The target is low molecular weight phosphotyrosine protein phosphatase 2 (primo-2) from Drosophila melanogaster.

Target sequence: MGKRSQKSSVLMVCVGNLCRSPIAEAVMRDLVARAGLQGEWHVESAGIEDWHSGHQPDERALNVLARHNIEYNGKARVLAPEDFLEFDYIFAMDLSNLAALRRMAPKGTTAKLLILGNFGLKPDERIIEDPYYDIGEASFEEIYRQCSIACRNFLKQARLKQIM

Starting nanobody (VHH), numbered sequentially along the chain: EVQLVESGGGLVQPGGSLTLSCAASGSTVRIFGLAWYRQAPGKKRELVAGITNSGYTKYADSVKGRFTISRDNAKNSVYLQMNSLRAEDTAVYYCAAQTWSEPHHRTDYWGQGTLVTVSS

Modelled complex:
């Protein structure tokens, strides 16, 4: 009798799937790849709103990822009820996202609904703020920094089986 | 191409109210977001409030509870109700529209601005 590791699955969620969640997805996927764990982890992102389905991420998000040598080819998609049953972890970027996830979750949801920034960020940095209306790229670079710390901390905790 | 025309600026006393309006015209591209920004002399332009086509809103902390953004999708218009005005609200207020298209990326359009002066 052989036990087989199932892929752990992560869904990064923000409102539009254009700014924060693509960065979080790309960072998490890159960390998994650098650790040689591509066979053990599946990473996606989605949005609460469907307005941007099929769109590329905000160019500023793509530019920040490119400066950190991370390519991203994903397109925006809207969160579906099936995601709550298919993903092990669904990450909100802020409290408004978390409230929306809790409201949308169907009965029988098995996914853990978490704030990404609760993993390794200082209390005053745990909210990954919506940069959509910001001018310039400074807030996108900060989001990259926050995601890098949080995803690394989460992966460490998950591999040590310390996530409740 | 989107053209944006602001109106409703003017002189108002502290504690007073003002409503800004902005009409968007001349575009076949889909407008996702409409927003108000402001710029005081010697300061950087900053977000005041934004609203998406689905009604999701964001406010600057300095205006929360005092300002309300709304939009009329049929008229492609956005409004900013400004209450409890303060001297620090004095600025040129700009309307902005955010558009998205494939294969094009996000394109932002800006109005010429309307002056709001809060002074006794």
């Amino acid at each position: 009798m052989g036990k087989r590791s199932q892929k752990s699955s992560v869904l990064m969620v923000c409102v539009g799937n254009l700014c924060r969640s693509p960065i979080a997805e790309a960072v998490m996927r890159d960390l998994v790849a650098r650790a040689g764990l591509q066979g053990e982890w599946h990473v996606e992102s989605a949005g609460i709103e469907d307005w941007h389905s099929g769109h590329q991420p905000d160019e500023r998000a793509l530019n920040v990822l490119a400066r950190h040598n991370i390519e991203y080819n994903g397109k925006a998609r809207v969160l579906a009820p099936e995601d709550f049953l298919e993903f092990d972890y669904i990450f909100a970027m802020d409290l408004s996202n978390l409230a929306a996830l809790r409201r949308m979750a169907p009965k029988g949801t098995t996914a853990k609904l978490l704030i990404l920034g609760n993993f390794g960020l200082k209390p005053d940095e745990r909210i990954i703020e919506d940069p959509y209306y910001d001018i310039g790229e400074a807030s996108f670079e900060e989001i990259y920094r926050q995601c890098s710390i949080a995803c690394r901390n989460f992966l460490k905790q998950a591999r040590l089986k310390q996530i409740m | 191409e989107v053209q944006l025309v602001e109106s409703g600026g003017g002189l108002v006393q502290p504690g007073g109210s003002l409503t800004l309006s902005c009409a968007a015209s001349g575009s076949t591209v889909r407008i996702f977001g409409l927003a108000w920004y402001r710029q005081a002399p010697g300061k950087k332009r900053e977000l005041v409030a934004g609203i998406t086509n689905s009604g999701y809103t964001k406010y600057a902390d300095s205006v929360k509870g005092r300002f309300t953004i709304s939009r009329d999708n049929a008229k492609n218009s956005v409004y900013l109700q400004m209450n409890s005005l303060r001297a620090e609200d004095t600025a040129v207020y700009y309307c902005a529209a955010q558009t998205w298209s494939e294969p094009h990326h996000r394109t932002d359009y800006w109005g010429q601005g309307t002056l709001v002066t809060v002074s006794s």

All structures here are computed rather than measured, so every effect on binding is a prediction.

Round 1 combines p.Phe32Ile in CDR1 with p.Asn53Trp in CDR2, and predicted binding is unchanged. Binder Phe32 lies against target Trp51, His52 and Tyr132, whereas isoleucine reaches only Trp51, and the new tryptophan finds no stable partner. Gains elsewhere, including a salt bridge from binder Lys58 to target Asp134, may offset the loss. Neither mutation is kept.

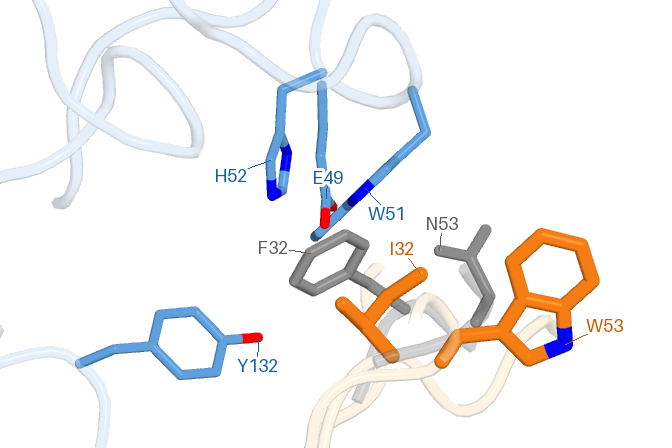
Mutations p.Phe32Ile and p.Asn53Trp near target Glu49, Trp51, His52 and Tyr132, with old side chains gray, new ones orange and target residues blue. Each close-up shows one of several predicted models, with close polar atoms joined by dashes; the text goes by what most predictions agree on, which may be fewer bonds.

Round 2 pairs p.Asn53Leu with p.Trp100Thr in CDR3 and is predicted to weaken binding. Binder Leu53 rests on target Trp51, but Thr100 retains only target His55, giving up Leu18 and His52. Binder Gln98 also loses target Tyr132 and Tyr133. Removing the broad indole ring is the likelier cause, although it is not tested alone. The starting design stays.

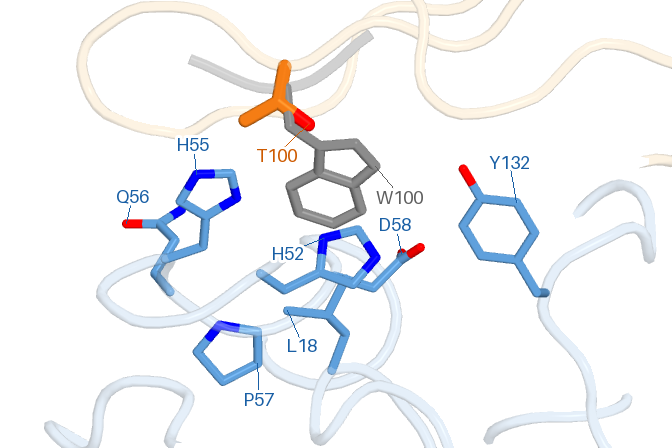
Mutation p.Trp100Thr among target residues including Leu18, His52 and His55.

In round 3, p.Phe32Asp and p.Asn53Val together improve predicted binding. Binder Asp32 remains against target Trp51 and His52 and adds hydrogen bonds to His52 and Tyr132. Binder Val53 settles on target Trp51, which asparagine only grazed. This aromatic patch appears to suit both nonpolar contact and hydrogen bonding to its polar groups. Both mutations are carried forward.

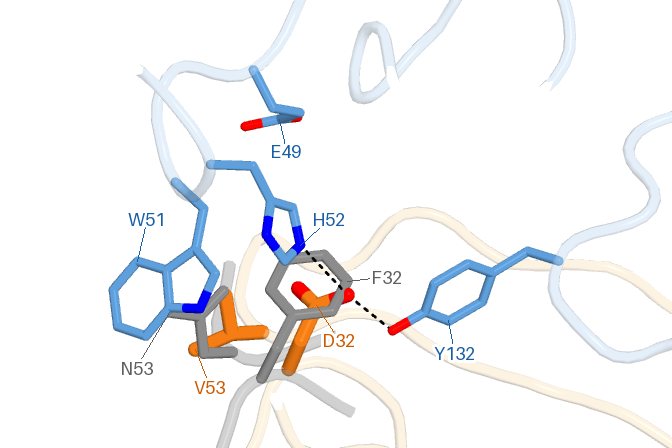
Mutations p.Phe32Asp and p.Asn53Val beside target Glu49, Trp51, His52 and Tyr132.

Round 4 introduces p.Asp32Trp and p.Trp100Val; predicted binding is reduced relative to the best design so far. Binder Trp32 covers the aromatic patch and hydrogen-bonds to target Glu49 and His52. However, binder Val100 keeps only target His55, and the salt bridge from binder Arg106 to target Asp58 disappears. As in round 2, shrinking residue 100 plausibly outweighs the gains, and the pair is dropped.

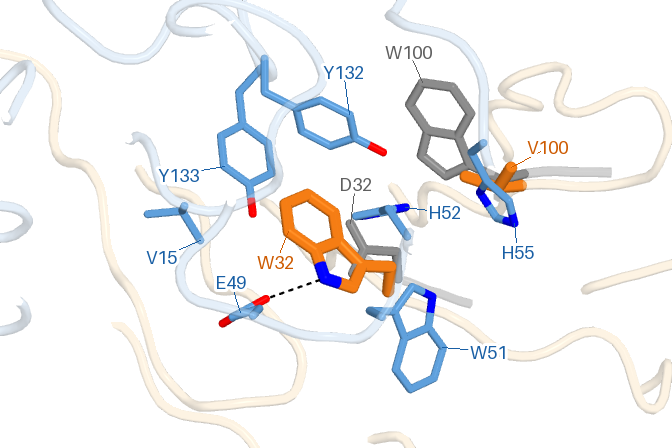
Mutations p.Asp32Trp and p.Trp100Val with target Glu49, Trp51, His52, His55 and Tyr132.

Round 5 tests p.Gly50Trp in CDR2 with p.His105Arg in CDR3, and predicted binding is sharply reduced. Beforehand, binder Gly50 and His105 only skim target Tyr133 and Glu59, respectively. The variant cannot be placed reliably on the target, so no new contacts explain the result. Tryptophan may simply not fit where glycine sat. Neither mutation is retained.

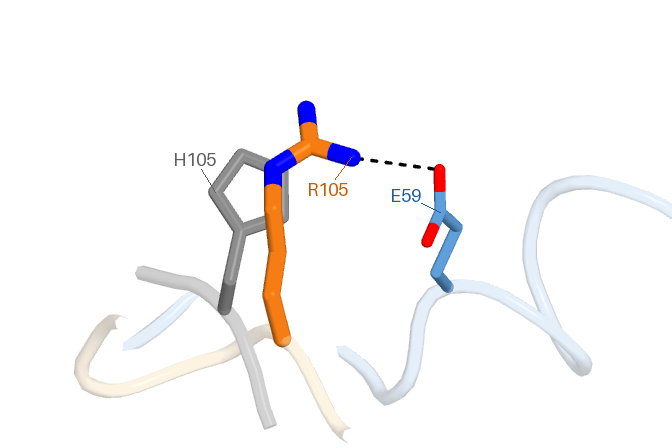
Mutation p.His105Arg with target Glu59.

The round 6 mutations, p.Asp32Ile and p.Gln98Val in CDR3, are predicted to weaken binding. Binder Val98 still touches target Tyr132 and Tyr133, but Ile32 cannot make aspartate's hydrogen bonds to target His52 and Tyr132. Binder Lys58, Arg106 and Trp110 also lose packing contacts. Replacing polar side chains beside these target rings may be costly, and the round 3 design stands.

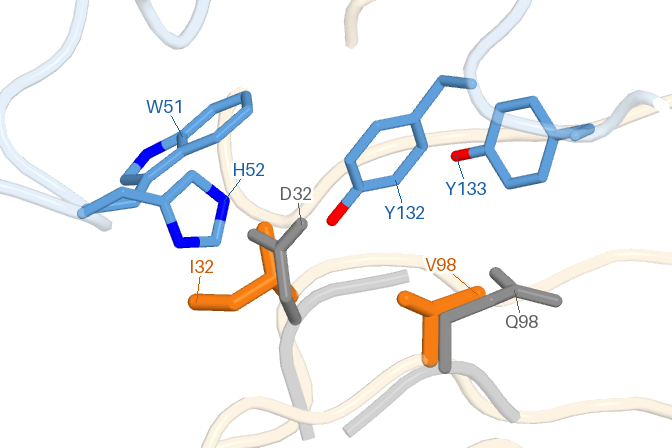
Mutations p.Asp32Ile and p.Gln98Val near target Trp51, His52, Tyr132 and Tyr133.

The round 7 mutations, p.Asp32Tyr and p.Tyr56Arg in CDR2, are predicted to strengthen binding. Binder Tyr32 gives up aspartate's hydrogen bonds but spans target Trp51, His52 and Tyr132 and hydrogen-bonds to Glu49. Binder Arg56 preserves the contact with target Val15 and adds a salt bridge to the same glutamate. Both complement this acidic residue, so the credit cannot be divided. The pair joins the best design so far.

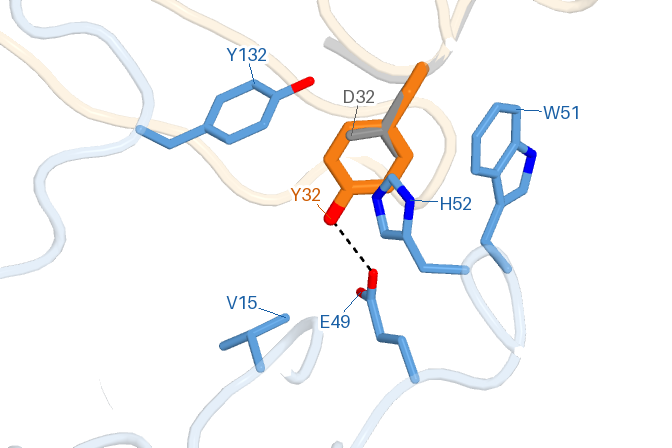
Mutation p.Asp32Tyr with target Val15, Glu49, Trp51, His52 and Tyr132.

With p.His105Asn in round 8, predicted binding is essentially unchanged. Binder His105 has no consistent partner, while asparagine touches target Gln56 and hydrogen-bonds to the backbone of Pro57. Meanwhile, binder Arg56 loses its salt bridge and Trp100 loses target His55. These changes may cancel, and histidine stays.

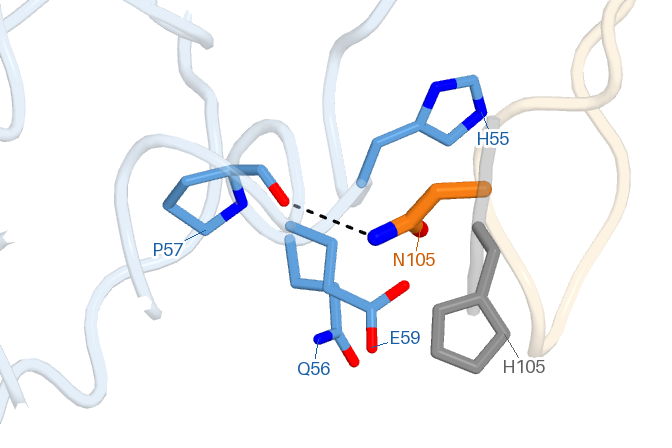
Mutation p.His105Asn near target His55, Gln56, Pro57 and Glu59.

Round 9 makes p.Glu102Thr in CDR3, which reduces predicted binding. Binder Glu102 both leans on and hydrogen-bonds to target His55, whereas threonine makes no lasting contact, probably because it is too short. A new backbone hydrogen bond from binder Pro103 to that histidine apparently does not compensate. Glutamate is retained.

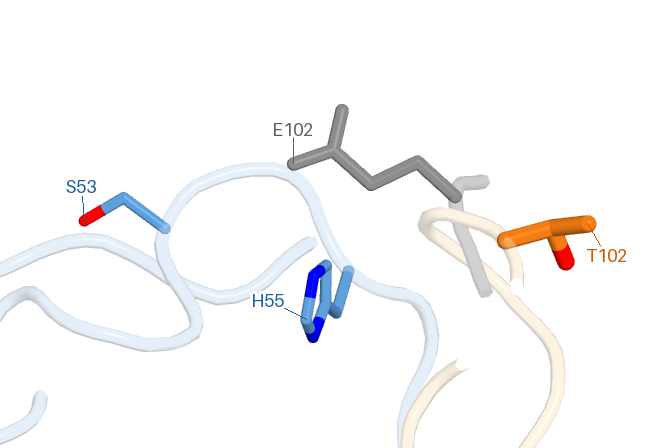
Mutation p.Glu102Thr with target Ser53 and His55.

In round 10, p.Lys58Leu in CDR2 is predicted to weaken binding. Leucine preserves the contact with target Tyr133 but lacks the amine that hydrogen-bonds to the backbone of target Asp130. Hydrogen bonds from binder Ile51 to target Tyr133 and from binder Ser54 to target Glu49 also vanish, suggesting that lysine helps position the loop. The mutation is set aside.

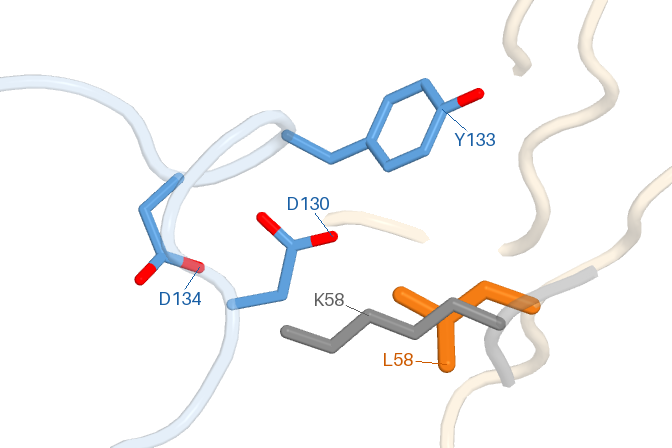
Mutation p.Lys58Leu beside target Asp130, Tyr133 and Asp134.

Round 11 places p.Gly33Thr in CDR1, and predicted binding is reduced. Glycine scarcely reaches target Tyr132 and Tyr133; threonine contacts both and hydrogen-bonds to Tyr132. Its neighbors change partners, however: despite gaining other contacts, binder Gln98 loses target Tyr133 and binder Trp100 loses target His52. The branched side chain may crowd this site, and it is not kept.

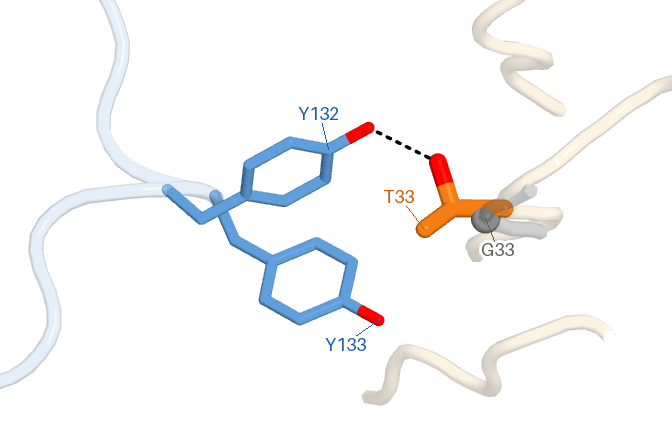
Mutation p.Gly33Thr with target Tyr132 and Tyr133.

Round 12 places p.Gly33Ala at the same site, and predicted binding is slightly improved. The added methyl group meets target Tyr133, turning a marginal contact into a steady one. Taken with round 11, this suggests room for a methyl group but little more. Alanine is carried forward.

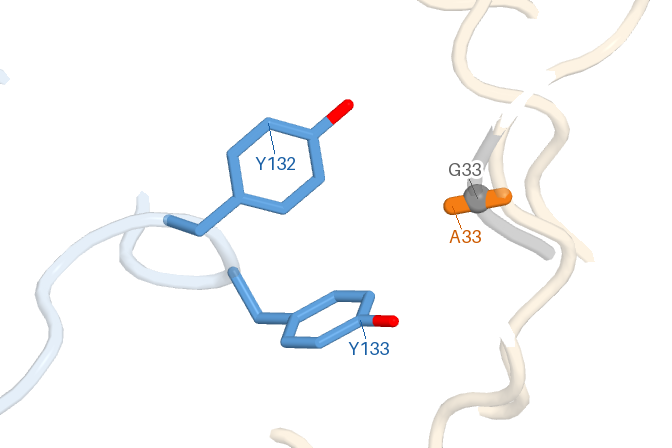
Mutation p.Gly33Ala with target Tyr132 and Tyr133.

In round 13, p.Tyr32Val is predicted to weaken binding greatly. The variant yields no dependable model of the complex, so its contacts are unknown. Valine lacks both the ring that spans target Trp51, His52 and Tyr132 and a hydroxyl for Glu49, which probably accounts for the drop. Binder Tyr32 stays.

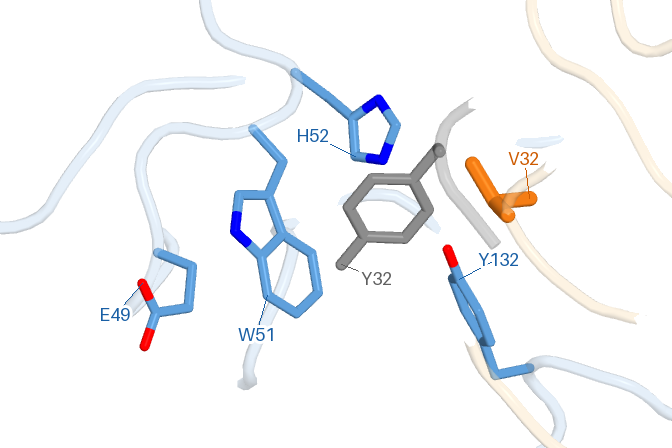
Mutation p.Tyr32Val with target Glu49, Trp51, His52 and Tyr132.

Round 14 combines p.Thr52Val and p.Val53Met in CDR2, and predicted binding is greatly reduced. In the best design so far, binder Thr52 only brushes target Glu49 and Tyr133, while binder Val53 sits against target Trp51. The variant's placement is uncertain, and these modest contacts do not explain so large an effect. Both mutations are discarded.

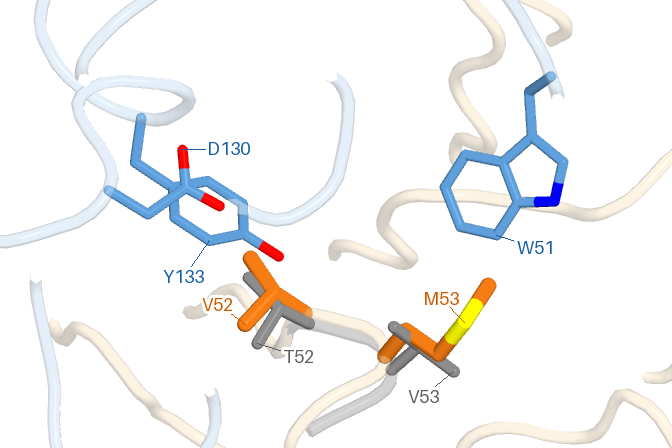
Mutations p.Thr52Val and p.Val53Met with target Trp51, Asp130 and Tyr133, the old binder superimposed on the new pose.

The best design overall comes from round 12 and differs from the start by p.Phe32Tyr, p.Gly33Ala, p.Asn53Val and p.Tyr56Arg. Its predicted binding is much improved over the start, and its modeled interface is of moderate confidence.

Final sequence: EVQLVESGGGLVQPGGSLTLSCAASGSTVRIYALAWYRQAPGKKRELVAGITVSGRTKYADSVKGRFTISRDNAKNSVYLQMNSLRAEDTAVYYCAAQTWSEPHHRTDYWGQGTLVTVSS

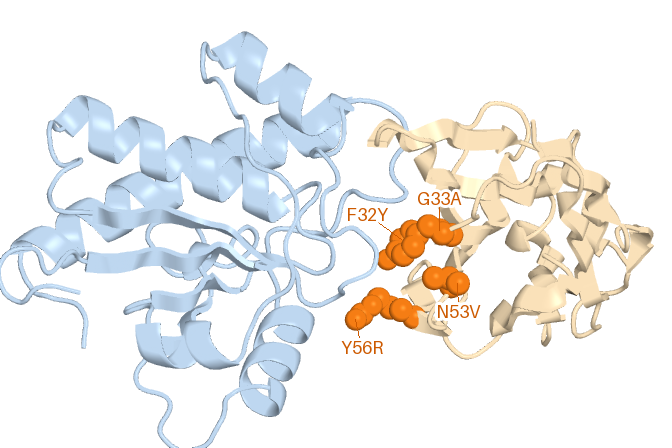
The final complex, with the target pale blue, the binder pale orange and side chains that differ from the start as orange spheres.

The predictions favor a binder that covers target Trp51, His52, Tyr132 and Tyr133 while supplying polar partners to Glu49. Binder position 32 is best served by tyrosine, which does both, although its advantage is isolated only against valine. Around it, the favored binder has a small Ala33 against target Tyr133, a compact nonpolar Val53 against target Trp51 and a positive Arg56 beside target Glu49. Support for the latter two comes only from paired mutations.

The predictions also favor keeping a large aromatic at binder position 100 over target Leu18, His52 and His55, glutamate at 102 for target His55, and lysine at 58 for the backbone of target Asp130. Binder Arg106 pairs with target Asp58, and framework Tyr37, Arg45, Leu47 and Trp110 cover target Tyr133 and Ile135, though none of these is varied.

Single mutations argue against valine at binder position 32, threonine at 33 or 102, and leucine at 58. Paired mutations argue, less decisively, against shrinking residue 100 and against the combinations Ile32 with Val98, Trp50 with Arg105, and Val52 with Met53. Across the series, added contacts tend not to improve predicted binding when established ones are lost elsewhere in the interface.